User: This site on a mitochondrial glycoprotein from Papaver mixes many carboxylates with nonpolar side chains. How can a binder cover such a surface when stripping water from charged groups is so costly?

Target: MATLSRIIKKAASSLIPLANRTVLHRNYSSSIFITPLKNCISSRQIFPRASIPTLSFSSQAKKEPSSDESLLGCLDDEIQCALESDDHEVVEAPGGFPFKIEDNPGEQTIKLTREYQGEDIKVIVHMNNLVTGEDGEVDHDDDDQAEGGACSPQSSVPLVVTVSKGSGPMLEFSVMAYPDEISIDSMTVKQPNASEELIPYEGPDFTELDENLQKAFHKYLEIRGIKPKTTNFLHEYMINKDSREYLNWLKDLKAFVAK

Starting minibinder: SEIRRLLEEARRVLREIKALAENPDPELVRNLERVIRELRRAVEGGPAYARRFPRRYRYVKARARYWIQLGEARLRRLRAQ

Here is the predicted structure of the unmutated complex.
Amino acid sequence: MATLSRIIKKAASSLIPLANRTVLHRNYSSSIFITPLKNCISSRQIFPRASIPTLSFSSQAKKEPSSDESLLGCLDDEIQCALESDDHEVVEAPGGFPFKIEDNPGEQTIKLTREYQGEDIKVIVHMNNLVTGEDGEVDHDDDDQAEGGACSPQSSVPLVVTVSKGSGPMLEFSVMAYPDEISIDSMTVKQPNASEELIPYEGPDFTELDENLQKAFHKYLEIRGIKPKTTNFLHEYMINKDSREYLNWLKDLKAFVAK
Amino acid sequence: SEIRRLLEEARRVLREIKALAENPDPELVRNLERVIRELRRAVEGGPAYARRFPRRYRYVKARARYWIQLGEARLRRLRAQ
């Protein structure tokens, strides 16, 4: 809850509504719609070409289910493209990786779990920003900004880390994993039985805390396994997971439309 | 075709970067810089064919961008020694 809000704020430079890369940006009527979206959503969201359906085969009045057939053809084309484009393999964790990975098809996140000295540690791993912000863009993307050379956003993987000691309160950290680096955005203490609709107090921006406290919290996470040596592989893992989920989603759409 | 060739080049460069980034040999710094430039040329600043088939490049390009950034982070650490 509040962690998700912090992740969204952390992605201000990437502007992604955290929930996911939902096709649509929604509900917070912020101007971000304007900036990224002047990218021609039209060209990719030409889905309304759903429009299509009605065109090619109208002469037979749907005798040959012409609009559904056209959609199935488009889906087949996309599936073929997805099959040819990338590795869909599950990226293997490095040796000595201390978490158990739970990766459920159909979900945009994965969960890492471990026990550490009587603590239950859970990490919810979100999609890499490189796949959530990029796959809809056309030639009009930001690379015309190519003056700095670094026109691409930095690879980042949002993490929600929960440390619990049984039935009492638990700590929840909003963390961003960068290549060879992690950054803590916020921390909250979640009480048992807290209402899901409440947004707990998250404290000030992490960087405004006393410097020794900041270092101590980074060390706290590191000894529990939240450190670049462990998190670097998640960047590729989540890129490949998005590829697998997209392919499966296309197949599910085709199966539904074909029946 | 051009897409297959670009994909093969990106994969080859990715394998070299991964190997180099794990070795702190000073001579590898120059090789890493070169491989990063080649990878960048192959997938991020690429010619019209990368724009022609953006969906076929989406995930390999993202992986390449991650590896470029990891290499750059490692280079910064090596130079700060």

Expert: The starting design uses its third helix, pairing arginines with acidic residues and laying nonpolar groups between them. All structures and binding effects here are computed predictions, not experimental measurements. Every substitution is in the binder, and the contact partners named are the target's. Each step is compared with the reference, the best design so far.

User: Binder Arg74 forms a salt bridge with target Asp180. Predict the consequence of p.Arg74Lys for engagement.

Expert: Probably weaker engagement. Lysine has no steady partner, and the binder shifts. Charge alone seems insufficient without arginine's reach and forked tip.

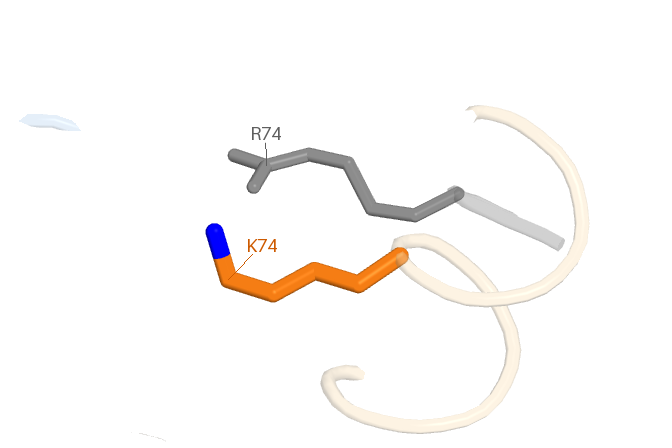
Close-up of p.Arg74Lys, old side chain gray and new orange, with no target residue (otherwise blue) near enough to draw. Only one of the repeated predictions is pictured each time, with dashes for its possible hydrogen bonds; only those that persist from model to model count as bonds in the text.

User: Leu70 rests against target Pro179 and Asp180. Does p.Leu70Arg enhance affinity?

Expert: No, predicted affinity is greatly diminished. No reliable bound arrangement emerges, so any explanation is tentative, but a nonpolar cover for the proline may matter more than another charge.

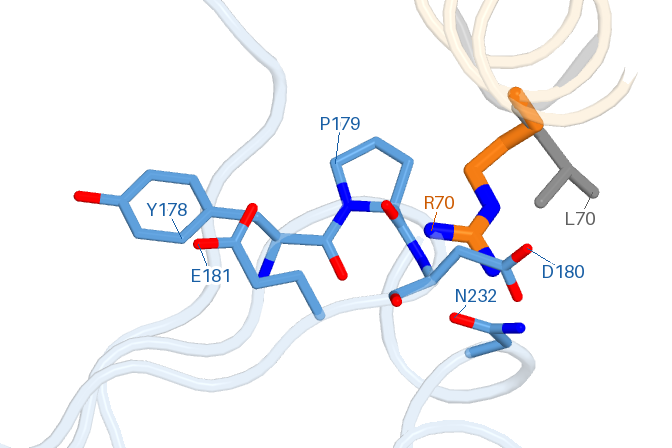
p.Leu70Arg laid onto the earlier pose, near target Pro179 and Asp180.

User: Arg63 pairs with target Asp87 and Glu236 and touches Ile239. Would p.Arg63Pro mature affinity?

Expert: No, it sharply erodes modelled affinity, and the binder cannot be placed with confidence. Proline removes the charge and probably distorts the third helix.

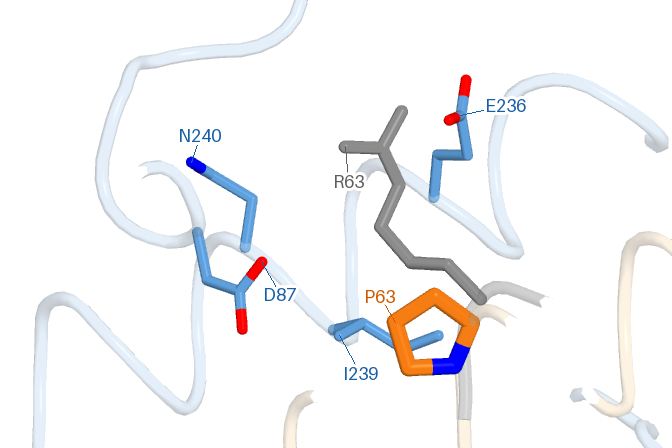
p.Arg63Pro with target Asp87, Glu236, Ile239 and Asn240.

User: Binder Arg65 lies against target Leu130, while Ala73 grazes Pro179 and Asp180. Is p.Arg63Asn + p.Arg65Gln + p.Ala73Tyr a better binder?

Expert: No, it is predicted to be much poorer, with no trustworthy pose. Lost charges or added bulk could be responsible, but their effects cannot be separated.

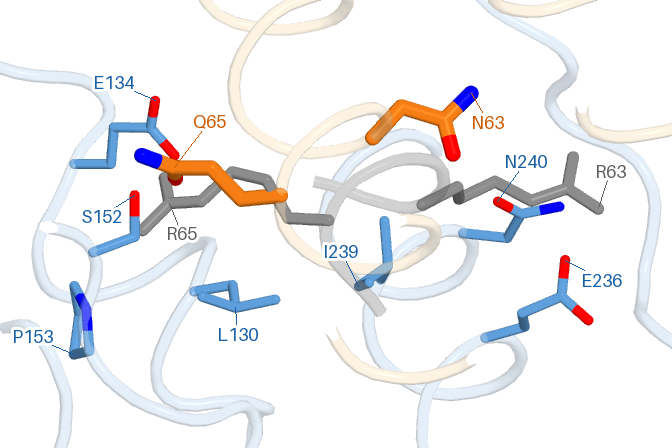
p.Arg63Asn + p.Arg65Gln laid onto the earlier pose, near target Leu130, Glu236 and Ile239.

User: Ala62 nestles against target Leu130 and Ile239. Tell me whether p.Ala62Thr leaves binding better or worse.

Expert: Far worse in the prediction, which finds no convincing placement. Threonine's branched, polar side chain may crowd this nonpolar spot, and it suits helices less well.

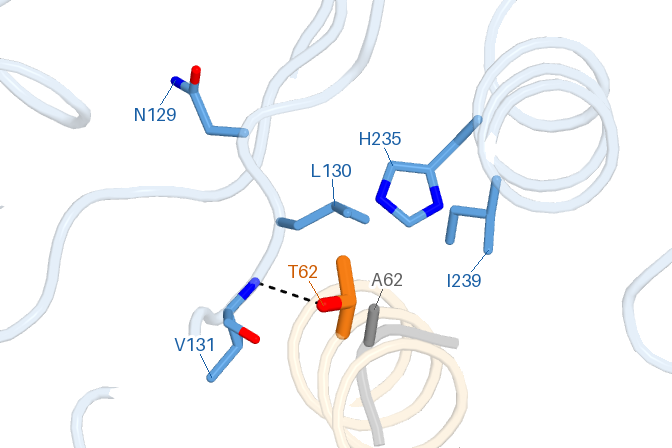
p.Ala62Thr with target Leu130, Val131 and Ile239.

User: Glu44, on the binder's second helix, has no lasting target contact. Is p.Glu44Asp bad news?

Expert: Neither good nor bad for predicted binding, so Glu44 stays. The pose shifts, but aspartate also lacks a steady partner, which probably explains the indifference.

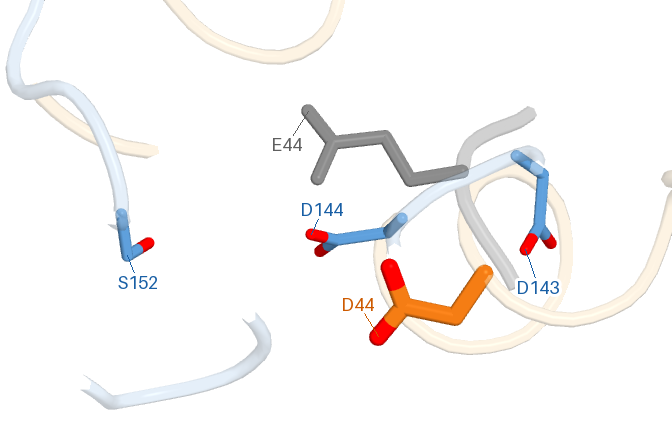
p.Glu44Asp with target Asp143, Asp144 and Ser152.

User: Returning to Arg74 and its bridge to target Asp180, what does p.Arg74His do to engagement?

Expert: It is expected to weaken. The binder shifts, and histidine only brushes Asp180. Shorter and mostly neutral, it apparently cannot replace arginine either.

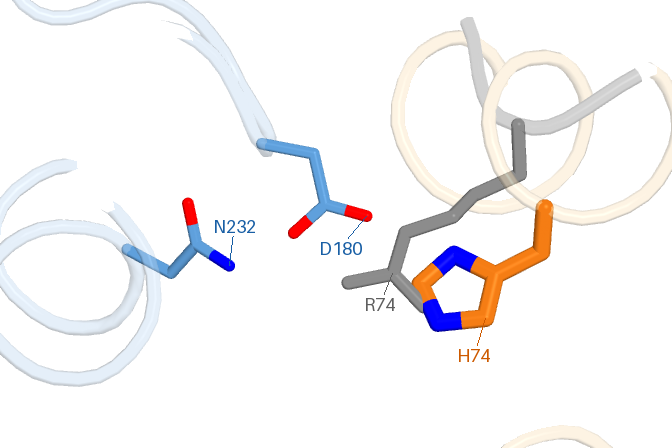
p.Arg74His with target Asp180 and Asn232.

User: Arg55 skims target Glu78 and Tyr246, Arg63 holds its salt bridges, and Gln69 hydrogen-bonds to the backbone of Pro153 and Ser155. Does p.Arg55Lys + p.Arg63Val + p.Gln69Leu enhance affinity?

Expert: No, computed affinity falls steeply. The binder sits differently, with Lys55 at target Asp87, Val63 on Pro179 and Leu69 just reaching Ser152. Losing several polar anchors together may undo the original alignment.

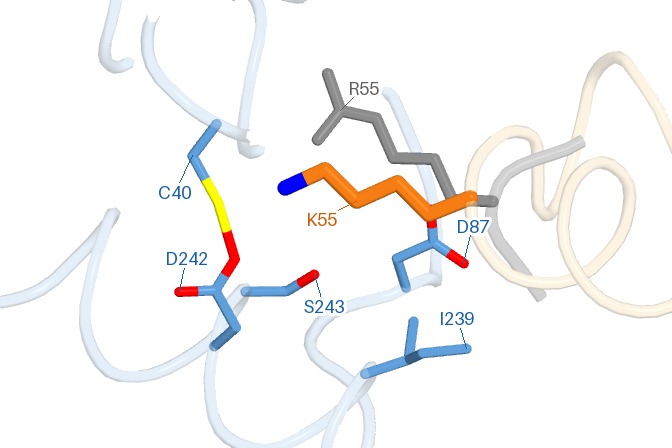
p.Arg55Lys near target Asp87, Ile239 and Asp242, with the old binder laid onto the new pose.

User: Leu14, on the binder's first helix, has no steady target partner. Would p.Leu14Arg be affinity-maturing?

Expert: Yes, it matures predicted affinity and becomes the reference. In a shifted pose, Arg14 forms a salt bridge with target Glu236. Its length and charge probably let the first helix reach the acidic surface.

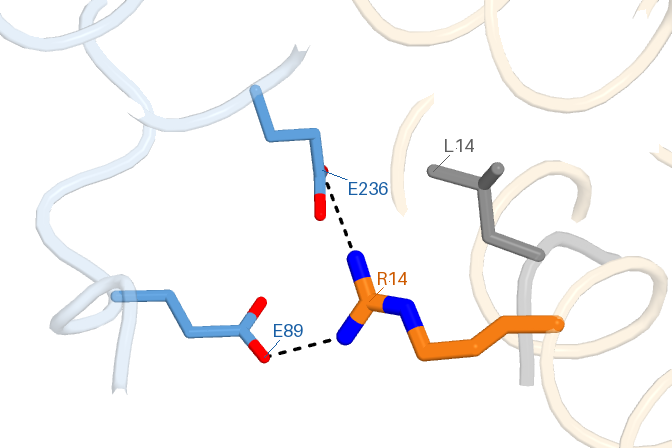
p.Leu14Arg near target Glu89 and Glu236, with the old binder laid onto the new pose.

User: Alongside that bridge, Arg58 now hydrogen-bonds to target Val131's backbone, and Arg65 touches Leu130 and Ser152. Is p.Arg14Leu + p.Arg58Phe + p.Arg65Asn a better binder?

Expert: No, it is modelled as poorer. Leu14 loses contact, Phe58 grazes target Val131, and Asn65 scarcely meets Pro153 and Ser155. Binder Arg11 takes over Glu236, but apparently cannot make up for the arginines removed.

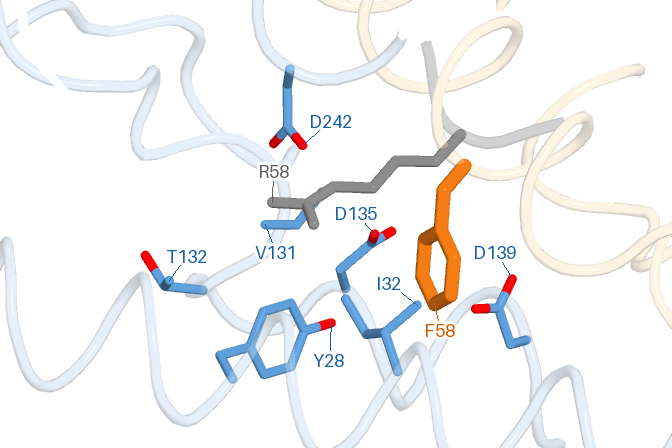
p.Arg58Phe with target Val131, Thr132 and Asp242.

User: Arg56 contacts target Cys81, Glu84 and Ser85, while Arg74 and Arg77 pair with Asp180. Does p.Arg56Lys + p.Arg74Leu + p.Arg77Leu leave binding better or worse?

Expert: Much worse, by prediction. The binder adopts another pose, with Lys56 bridging to target Asp86 and the leucines near target Ala11. Losing the Asp180 anchor is a plausible cause, though it is not isolated.

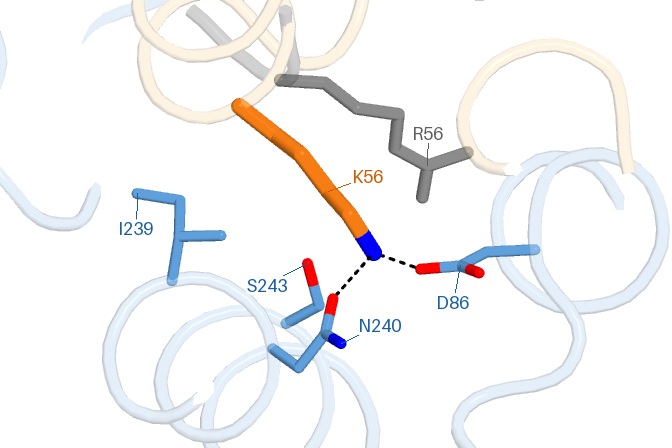
p.Arg56Lys near target Asp86, Ile239 and Asn240, with the old binder laid onto the new pose.

User: Tyr59 covers target Val131, Ile239 and Ser243 and hydrogen-bonds to Asp242. Val60 brushes Ser85, and Arg63 pairs with Asp87. Is p.Tyr59Met + p.Val60Asp + p.Arg63Ser bad news?

Expert: Yes, very bad news for predicted binding. Met59 touches target Leu130 and Asp242, Asp60 has no stable partner, and Ser63 hardly reaches Ile239. Removing a positive charge while adding a negative one probably suits this acidic site poorly.

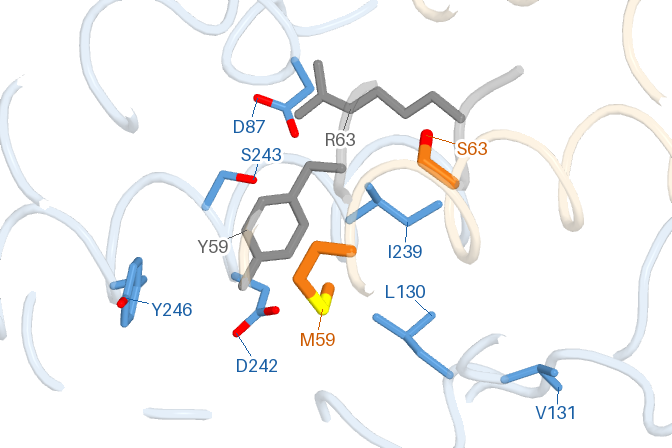
p.Tyr59Met + p.Arg63Ser with target Asp87, Leu130, Ile239 and Asp242.

User: Given those same Tyr59 contacts, predict the consequence of p.Tyr59Leu alone.

Expert: Probably weaker engagement. In the shifted model, leucine only skims target Asp242. In this setting it seems unable to replace the ring's broad packing and the hydrogen bonds.

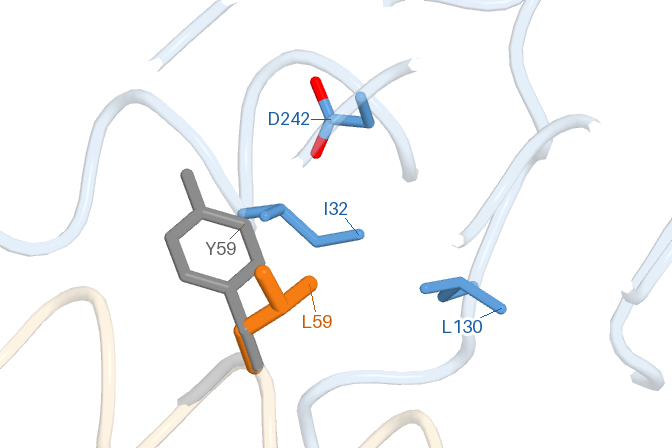
p.Tyr59Leu near target Leu130 and Asp242, with the old binder laid onto the new pose.

User: Arg65 lies along target Leu130 and Ser152. Does p.Arg65Asn by itself enhance affinity?

Expert: No, computed affinity is diminished. Asn65 hydrogen-bonds to target Val131's backbone and touches Thr132, but the binder shifts, and its Arg55, Arg56 and Arg58 lose polar contacts. Those losses may outweigh the gains.

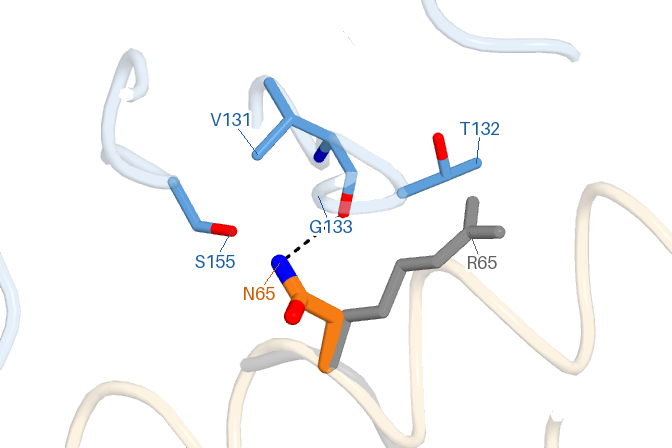
p.Arg65Asn near target Val131 and Thr132, with the old binder laid onto the new pose.

User: Leu7, on the first helix, touches target Asp87, Arg56 bridges to Glu84, and Tyr59 bonds to Asp242. Would p.Leu7Phe + p.Arg56Ile + p.Tyr59Leu mature affinity?

Expert: Yes, predicted affinity matures, and all three join Arg14 in the reference. Phe7 covers target Ser85 and Asp87, Ile56 fits against Glu78, Cys81, Ala82 and Tyr246, and Leu59 meets Asp242 and Tyr246. The shift also brings binder Arg52 and Phe53 onto target Asp77. Leu59 is unfavorable alone, so the gain probably depends on its companions and their new packing.

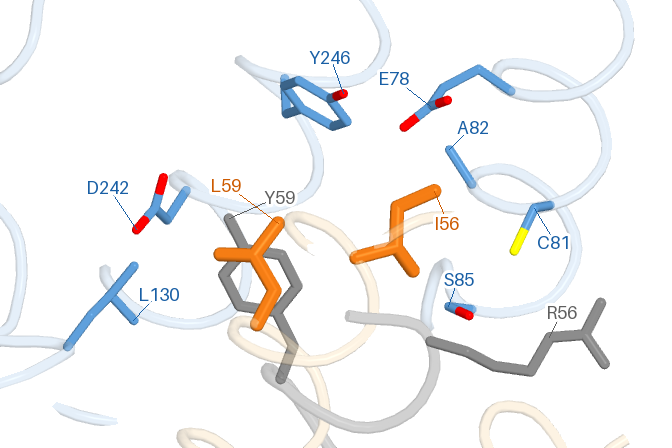
p.Arg56Ile + p.Tyr59Leu with target Glu78, Cys81, Ala82, Asp242 and Tyr246.

User: With Ile56 in that patch around target Cys81 and Tyr246, does the reversal p.Ile56Arg give a better binder?

Expert: No, a far poorer one is predicted. Arginine still touches target Cys81, Ala82 and Tyr246 and gains a bridge to Asp86, but the pose shifts and binder Arg11 and Arg14 lose Glu89. Compact isoleucine appears to seat this design better.

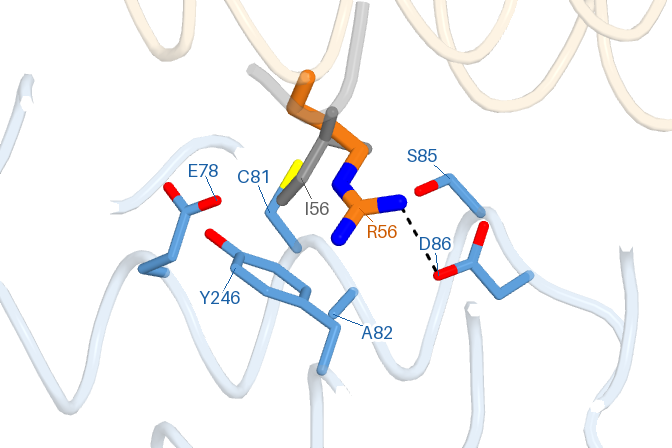
p.Ile56Arg near target Cys81, Ala82, Asp86 and Tyr246, with the old binder laid onto the new pose.

User: Which design is best overall?

Expert: The one carrying p.Leu7Phe + p.Leu14Arg + p.Arg56Ile + p.Tyr59Leu. It is predicted to bind far better than the start, and its interface is modelled with confidence.

Final sequence: SEIRRLFEEARRVRREIKALAENPDPELVRNLERVIRELRRAVEGGPAYARRFPRIYRLVKARARYWIQLGEARLRRLRAQ

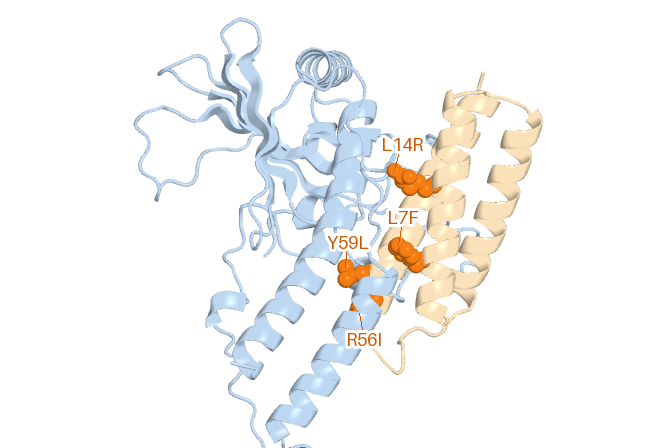
The whole final complex, target pale blue and binder pale orange, with side chains that differ from the start as orange spheres.

User: What does this target want from a binder?

Expert: The predictions favor arginines positioned to reach the target's carboxylates: Arg14 at Glu89 and Glu236, Arg63 at Asp87, and Arg74 and Arg77 at Asp180. Even lysine falls short at position 74.

They also favor close nonpolar packing, most clearly binder Ile56 against target Cys81, Ala82 and Tyr246, and Leu70 against Pro179. Binder Tyr66 and Gln69 add packing and hydrogen bonds to the target's backbone, though neither is varied alone, and nor is Phe7. Position 59 depends on context: tyrosine beats leucine as a single swap, yet leucine is accommodated alongside Phe7 and Ile56.

The predictions argue against threonine for the small Ala62, proline at 63, asparagine at 65, and removing several polar anchors at once. Acidic as the site is, they also disfavor arginine at packing positions 56 and 70.